# Mutating a nanobody against a lipoate–protein ligase

The target is lipoate–protein ligase from a Thorarchaeota archaeon.

Target sequence: MRSSRQPEALQRISTLQTNGTSQGDTMKKADYKVSGGKMIRVKLDVRKRRIETIRILGDFFLHPEETINEIERALLKAPIDRDSLVVRIEAAIRKNNAVLIGAQPDDIAIAILMADGSV

Starting nanobody, numbered sequentially rather than by an antibody scheme: EVQLVESGGGLVQPGGSLRLSCTASGMTGKIFAMGWYRQAPGNQRELAATIYNTGNTYYADSVKGRFTISRDKNTVYLQMNSLKPEDTAVYYCHLIEYVSKTTLEGYWGQGTQVTVSS

Predicted complex (target, then binder):
Amino acid sequence: MRSSRQPEALQRISTLQTNGTSQGDTMKKADYKVSGGKMIRVKLDVRKRRIETIRILGDFFLHPEETINEIERALLKAPIDRDSLVVRIEAAIRKNNAVLIGAQPDDIAIAILMADGSV
Amino acid sequence: EVQLVESGGGLVQPGGSLRLSCTASGMTGKIFAMGWYRQAPGNQRELAATIYNTGNTYYADSVKGRFTISRDKNTVYLQMNSLKPEDTAVYYCHLIEYVSKTTLEGYWGQGTQVTVSS
Repeated sequence: MRSSRQPEALQRISTLQTNGTSQGDTMKKADYKVSGGKMIRVKLDVRKRRIETIRILGDFFLHPEETINEIERALLKAPIDRDSLVVRIEAAIRKNNAVLIGAQPDDIAIAILMADGSV
Repeated sequence: EVQLVESGGGLVQPGGSLRLSCTASGMTGKIFAMGWYRQAPGNQRELAATIYNTGNTYYADSVKGRFTISRDKNTVYLQMNSLKPEDTAVYYCHLIEYVSKTTLEGYWGQGTQVTVSS
């Protein structure tokens, strides 16, 4: 069982232990309120201009909801450019026969681009 | 409140040209990006072109080499050349502004019809 409730203090302790030392690896984040739509939140770490880690959250509809994990996995090591991001997100959605409502793959790519700051 | 005023749509023959424009006003923060999406009947709205605050541009494959996006302050333009019947759609101006250092918000225009027909 994966539960953030019990180990959250341990994760925060690890963060405190590395406080001030992750200057090149500072987590980047962005919130994107899609016009007339839903909120997308991204947190990412970028190394050598590629996605090292990513979490995508939001109040958009995604079913099966596990598809978010496949989208995040598909984005690992992606270069930060709109075409590469959109292609990977679309492929993950298609592979899982998923339905995404309230946001589009391009909206997720926009949130990533904003979080990274390269555009 | 944010307002987007579009113009430049119309009816044109295949191979013709049109220039769309859209002026944004009422923003409380800086512009992150402006762009154009389009929606043909029965289709999803799709991105055609975007210009970012850095000047970088993005074009969908279906319009590369034919469309050119540019921006002057709060006005975005789409020069559409070599138009095809497949370009027939409602074109929507899109604005994304910073509402904080880490938060964006997007806005749509009302749309302008582009019809490419003999």

All structures and outcomes here are computed predictions, and none has been checked by experiment.

## 1. N56R and I96P

Problem: The starting nanobody is the first parent. What happens when it receives N56R in CDR2 and I96P in CDR3?

Solution: The design ranks far lower and is discarded. In the parent, binder N56 only grazes target S118 and V119, while binder I96 rests against target Y32 and I110. The mutant cannot be placed reliably, so its contacts are unknown. Proline may remove hydrophobic packing and distort the backbone, but the two mutations are not separated.

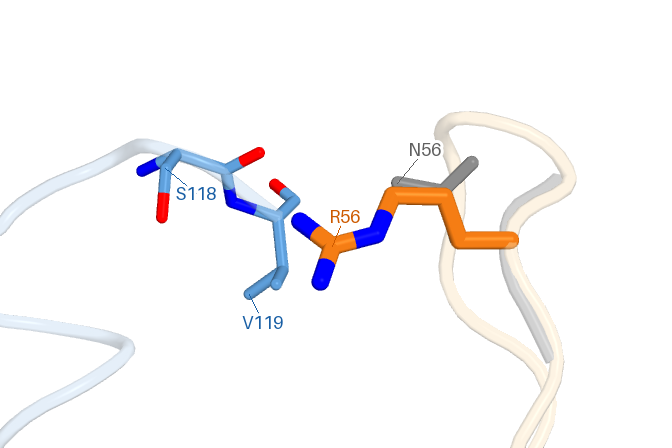
N56R overlaid on the parent's pose near target S118 and V119, with the old side chain gray, the new one orange and target residues blue. Only one of the repeated predictions is pictured each time, with dashes for its possible hydrogen bonds; only those that persist from model to model count as bonds in the text.

## 2. Y58F and E105R

Problem: How does the parent respond to Y58F in CDR2 together with E105R in CDR3?

Solution: The modelled interaction gets weaker, so the parent stays. Binder Y58 lies against target R82 and D83 and hydrogen-bonds to D83, while binder E105 touches target K33. The mutant's position is uncertain. Either mutation could be responsible: phenylalanine lacks the hydrogen-bonding hydroxyl, and arginine would bring positive charge beside a lysine.

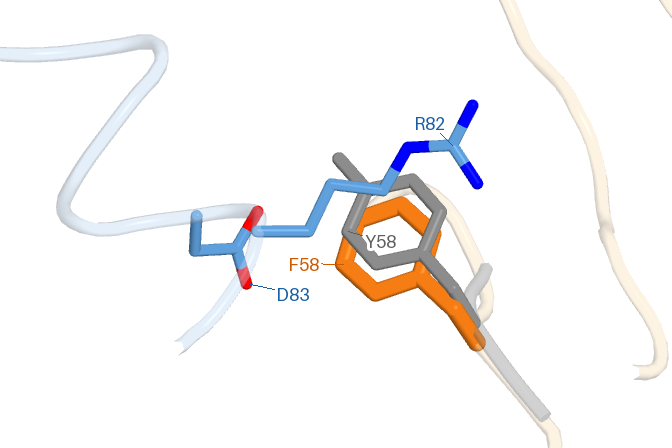
Y58F with target R82 and D83.

## 3. I96K and Y98F

Problem: What is the effect of the CDR3 pair I96K and Y98F?

Solution: The predicted effect is strongly negative, and neither is kept. Binder I96 and Y98 cover a hydrophobic patch, the first meeting target Y32 and I110 and the second target M114. No dependable complex emerges for the mutant. Burying a charged lysine there is a plausible cost, although Y98F may contribute.

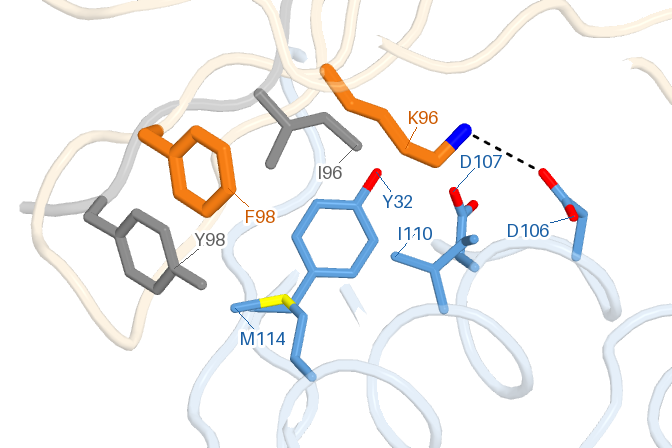
I96K and Y98F with target Y32, D106, D107, I110 and M114.

## 4. L104Q

Problem: How does L104Q, alone in CDR3, compare with the parent?

Solution: It is predicted to bind far more weakly and is dropped. Binder L104 makes backbone hydrogen bonds with D31 and K33 on a target strand, and it nestles against target Y32 and M114. With glutamine, the model finds no clear binding arrangement. Glutamine has the same backbone groups, so the loss probably comes from putting a polar amide on a hydrophobic surface.

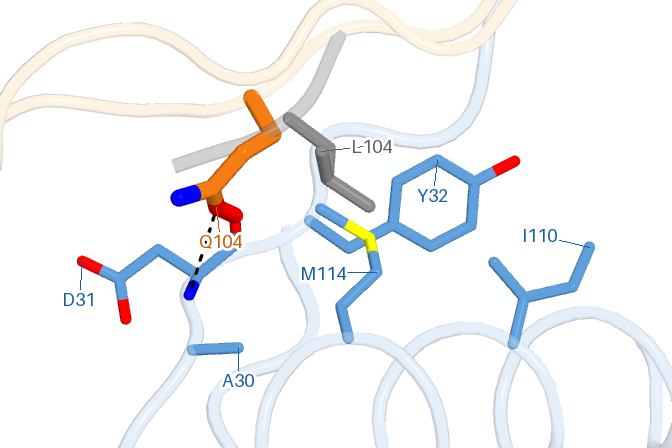
L104Q with target A30, D31, Y32, I110 and M114.

## 5. F32D

Problem: What follows from F32D in the binder's CDR1?

Solution: The modelled interface deteriorates sharply, and the parent is retained. The ring of binder F32 sits against target M114, on a helix, and the terminal V119. The mutant has no trustworthy placement. Aspartate is short and costly to strip of water, which likely makes it a poor partner for these nonpolar side chains.

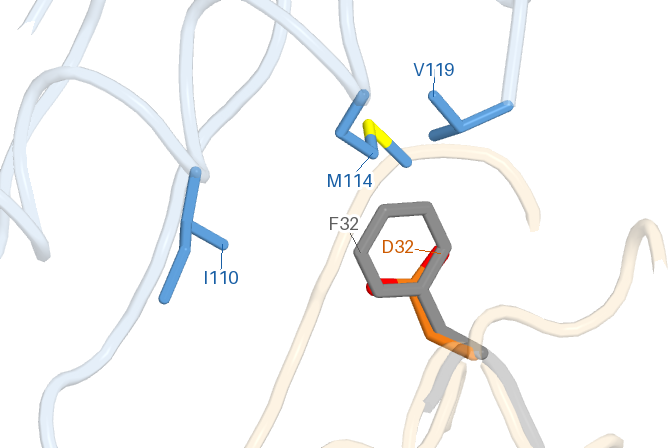
F32D overlaid on the parent's pose near target I110, M114 and V119.

## 6. N53F and T102W

Problem: Where does a design with N53F in CDR2 and T102W in CDR3 rank?

Solution: It ranks far lower, and both mutations are dropped. Binder N53 only brushes target V119, whereas binder T102 shares a backbone hydrogen bond with target D31. The new contacts cannot be determined. Either large ring might crowd its loop, but this pair does not show which is at fault.

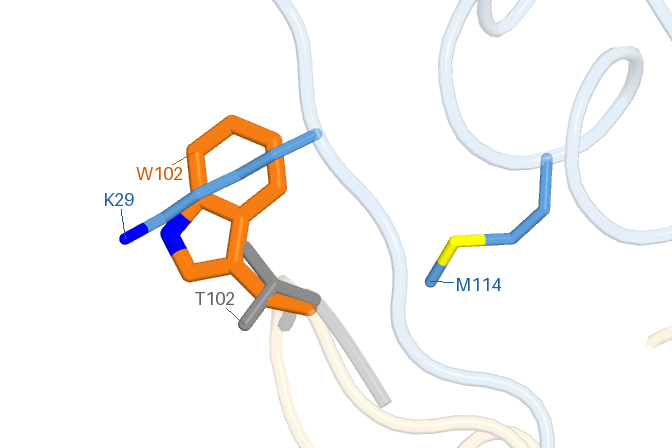
T102W overlaid on the parent's pose near target K29 and M114.

## 7. T103M

Problem: What does T103M in CDR3 do?

Solution: The modelled interface improves, and this design becomes the parent. Binder T103 touches target D31; methionine keeps that contact and also reaches target M39. Its longer, flexible, nonpolar side chain seems to suit this strand surface. The gain comes despite the loss of a backbone hydrogen bond from binder G106 to target S35.

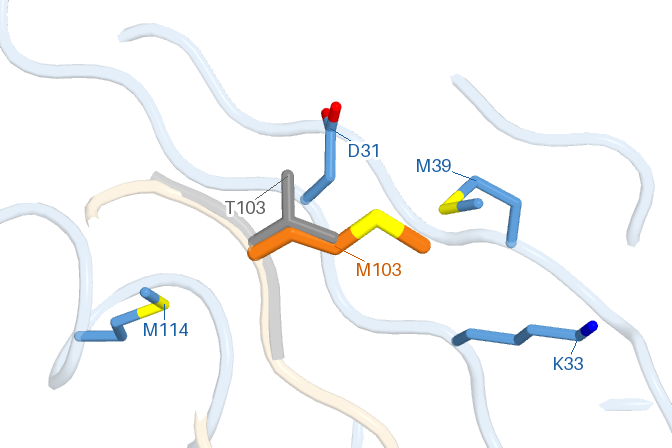
T103M with target D31, K33, M39 and M114.

## 8. Y52H and T102V

Problem: With M103 in place, how do Y52H in CDR2 and T102V in CDR3 fare?

Solution: The modelled interaction gets much weaker, so neither is adopted. In the starting complex, binder Y52 hydrogen-bonds to target R82 and leans on V119, and binder T102 pairs with the backbone of target D31. The mutant's docking is unresolved. Histidine's shorter reach could matter, as could replacing threonine's hydroxyl with a methyl group.

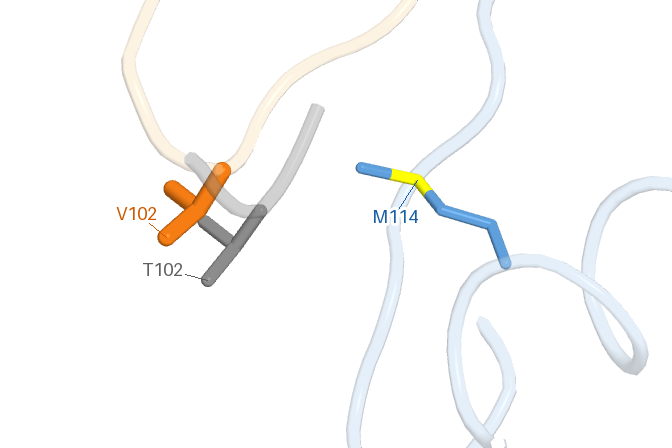
T102V overlaid on the parent's pose near target M114.

## 9. T54I and S100D

Problem: What results from combining T54I in CDR2 with S100D in CDR3?

Solution: The design is predicted to bind far more weakly and is set aside. Binder T54 contacts target V119, and binder S100 just reaches target M114. The mutant yields no reliable geometry, and these modest parent contacts do not explain so large a loss.

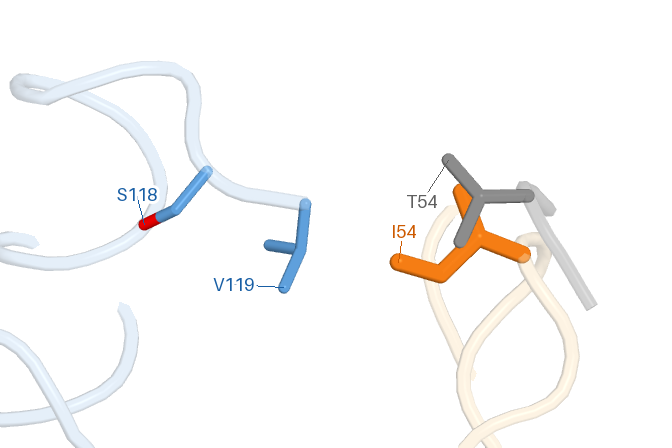
T54I with target S118 and V119.

## 10. T102K

Problem: How does T102K in CDR3 perform on its own?

Solution: It ranks far lower, so threonine stays. Both residues make the same backbone hydrogen bond to target D31, so the contacts do not account for the result. Lysine's length or positive charge may be unwelcome near target K29, though that is only an inference.

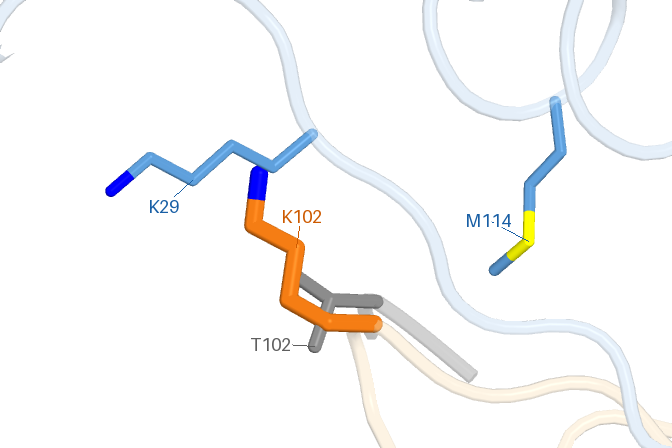
T102K with target K29 and M114.

## 11. I96F and G106D

Problem: What happens when CDR3 takes both I96F and G106D?

Solution: The modelled interface deteriorates severely, and the parent stands. Binder I96 fits against target Y32 and I110, and binder G106 bonds to target K33 backbone to backbone. The model cannot settle on a position for the mutant. Phenylalanine is still hydrophobic but may be too bulky, and aspartate may not fit where glycine does.

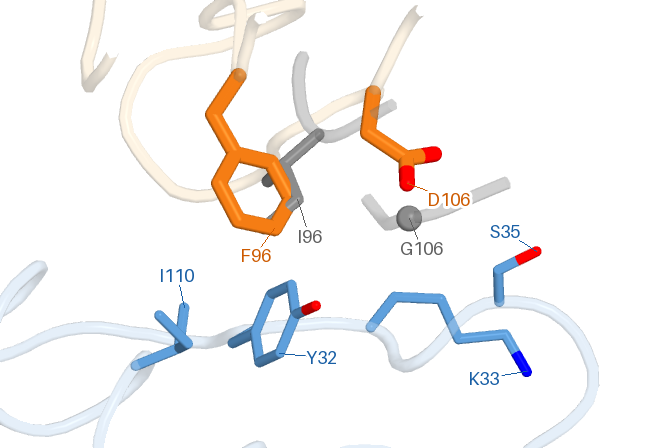
I96F and G106D with target Y32, K33, S35 and I110.

## 12. F32Y and N56D

Problem: What is the effect of F32Y in CDR1 with N56D in CDR2?

Solution: The predicted effect is positive, and both join M103 in the new parent. Binder Y32 retains phenylalanine's contacts with target M114 and V119. Binder D56 now rests on target V119, where the parent's asparagine has no consistent contact. Set beside F32D, this suggests that an aromatic ring suits binder position 32, but neither mutation can be credited alone.

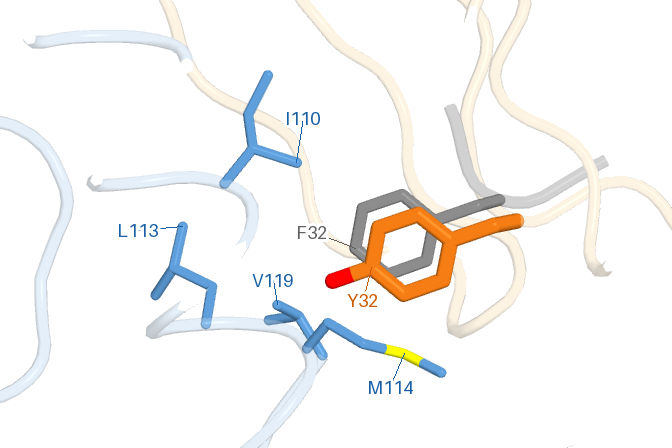
F32Y with target I110, L113, M114 and V119.

## 13. H94S and M103K

Problem: How does this parent respond to H94S and M103K in CDR3?

Solution: The modelled interaction gets far weaker, and both are rejected. Binder H94 lightly touches target Y32 and I110, while binder M103 lies across target D31 and M39. No credible arrangement is found for the mutant. Lysine might pair with target D31, but its charge would suit M39 poorly; the smaller serine could also leave a gap.

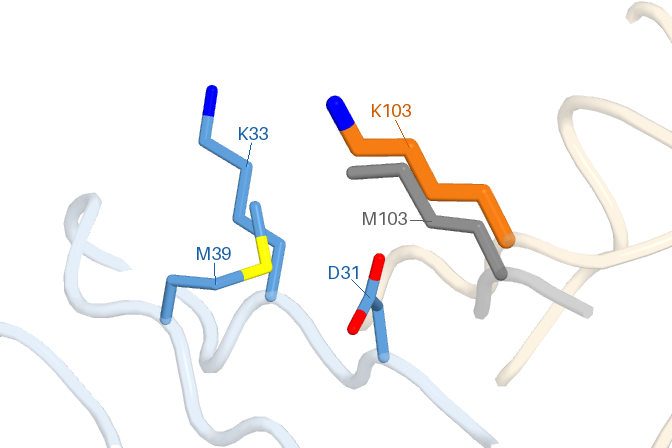
M103K overlaid on the parent's pose near target D31, K33 and M39.

## 14. G106V

Problem: Where does the single CDR3 mutation G106V rank?

Solution: It ranks far lower, so glycine remains. Binder G106 makes a backbone hydrogen bond with target K33, but the mutant docks differently, with its V106 against target V87 and R88. The close approach to the target strand probably leaves little room for a side chain, which also fits the design containing G106D.

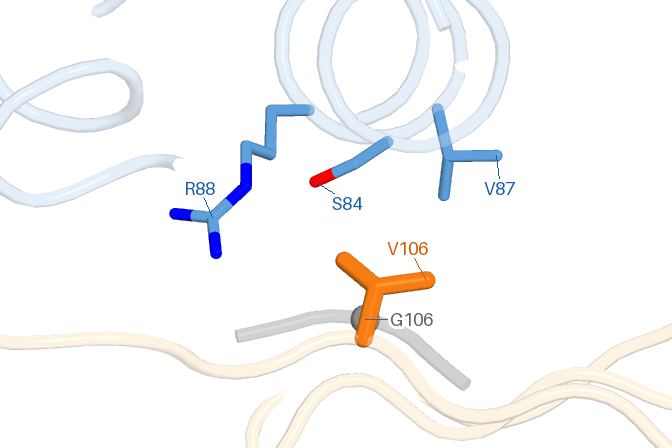
G106V near target S84, V87 and R88, with the parent overlaid on the new pose.

## 15. T102S

Problem: What does T102S in CDR3 do?

Solution: The ranking is essentially unchanged, and the parent is kept. Serine preserves the backbone hydrogen bond to target D31, and threonine's methyl group appears dispensable. A preference for a small hydroxyl-bearing residue would fit the lysine, valine and tryptophan designs too, although the latter two carry other mutations.

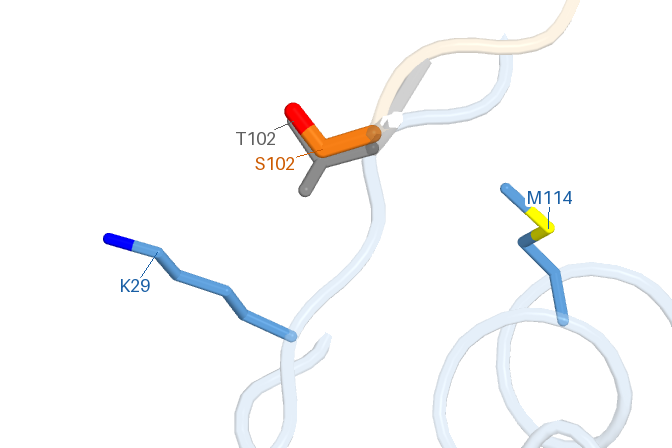
T102S with target K29 and M114.

## 16. D56P

Problem: How does D56P in CDR2 compare with the parent?

Solution: The predicted effect is about neutral, and aspartate stays. Proline gives up the contact with target V119, as does binder T54. Elsewhere, binder H94 gains a hydrogen bond to target Y32, and binder W108 gains a backbone hydrogen bond to target S35. These changes may offset each other, or the D56 contact may matter little.

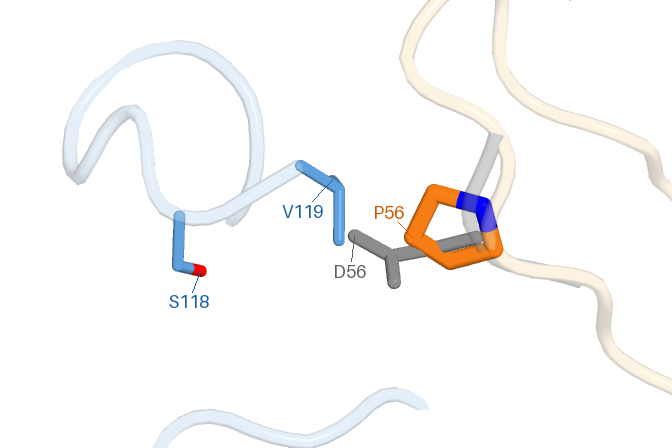
D56P with target S118 and V119.

## 17. H94M and K101F

Problem: What follows from H94M and K101F together in CDR3?

Solution: The design is predicted to bind much more weakly and is discarded. Binder H94 skims target Y32 and I110, and binder K101 is marginally in contact with target M114. The mutant cannot be positioned with any certainty, and such light contacts leave the loss unexplained. One or both residues may help shape CDR3.

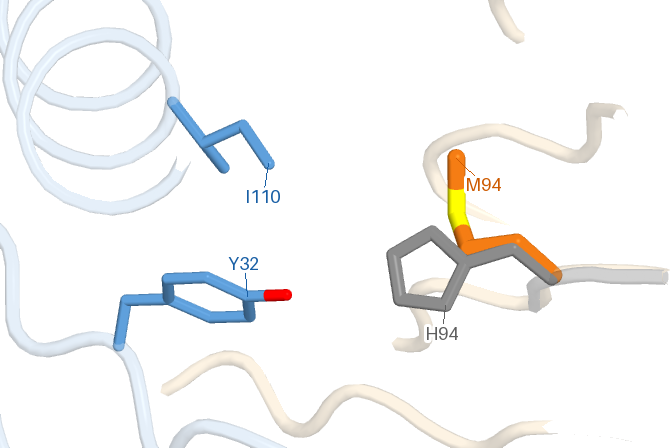
H94M overlaid on the parent's pose near target Y32 and I110.

## What the predictions favor

The best overall is design 12, which carries F32Y, N56D and T103M. It ranks far higher than the start, and its interface is predicted with confidence.

Final sequence: EVQLVESGGGLVQPGGSLRLSCTASGMTGKIYAMGWYRQAPGNQRELAATIYNTGDTYYADSVKGRFTISRDKNTVYLQMNSLKPEDTAVYYCHLIEYVSKTMLEGYWGQGTQVTVSS

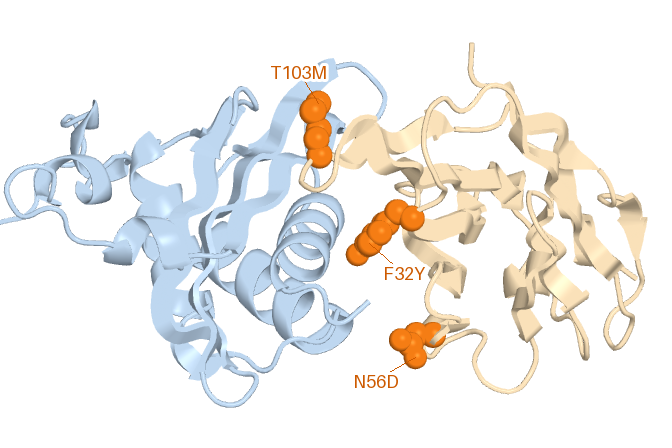
The final complex, with the target pale blue, the binder pale orange and the side chains from F32Y, N56D and T103M as orange spheres.

The predictions favor a CDR3 that runs along the target strand, with binder positions 102, 104 and 106 hydrogen-bonding to the backbone of target D31 and K33. Side chains matter even here: the preferred ones are threonine or serine at 102, methionine at 103 to reach target M39, leucine at 104 and glycine at 106. Binder E105 adds a salt bridge to target K33 in the final model.

Target Y32, I110, M114 and V119 appear to call for hydrophobic or aromatic partners, supplied by binder L104, I96, Y98 and a ring at 32. Around them, binder Y37 and Y58 hydrogen-bond to target D106 and D83 respectively, and binder Y52, T54 and D56 surround target V119. Binder position 56 also tolerates proline. Binder D61 lies near the like-charged target D83, a possible cost that no mutation tests.

The clearest things to avoid, each predicted from a single binder mutation, are aspartate at 32, lysine at 102, glutamine at 104 and valine at 106. Replacing binder H94 or I96 also looks unfavorable, though that evidence comes only from paired mutations.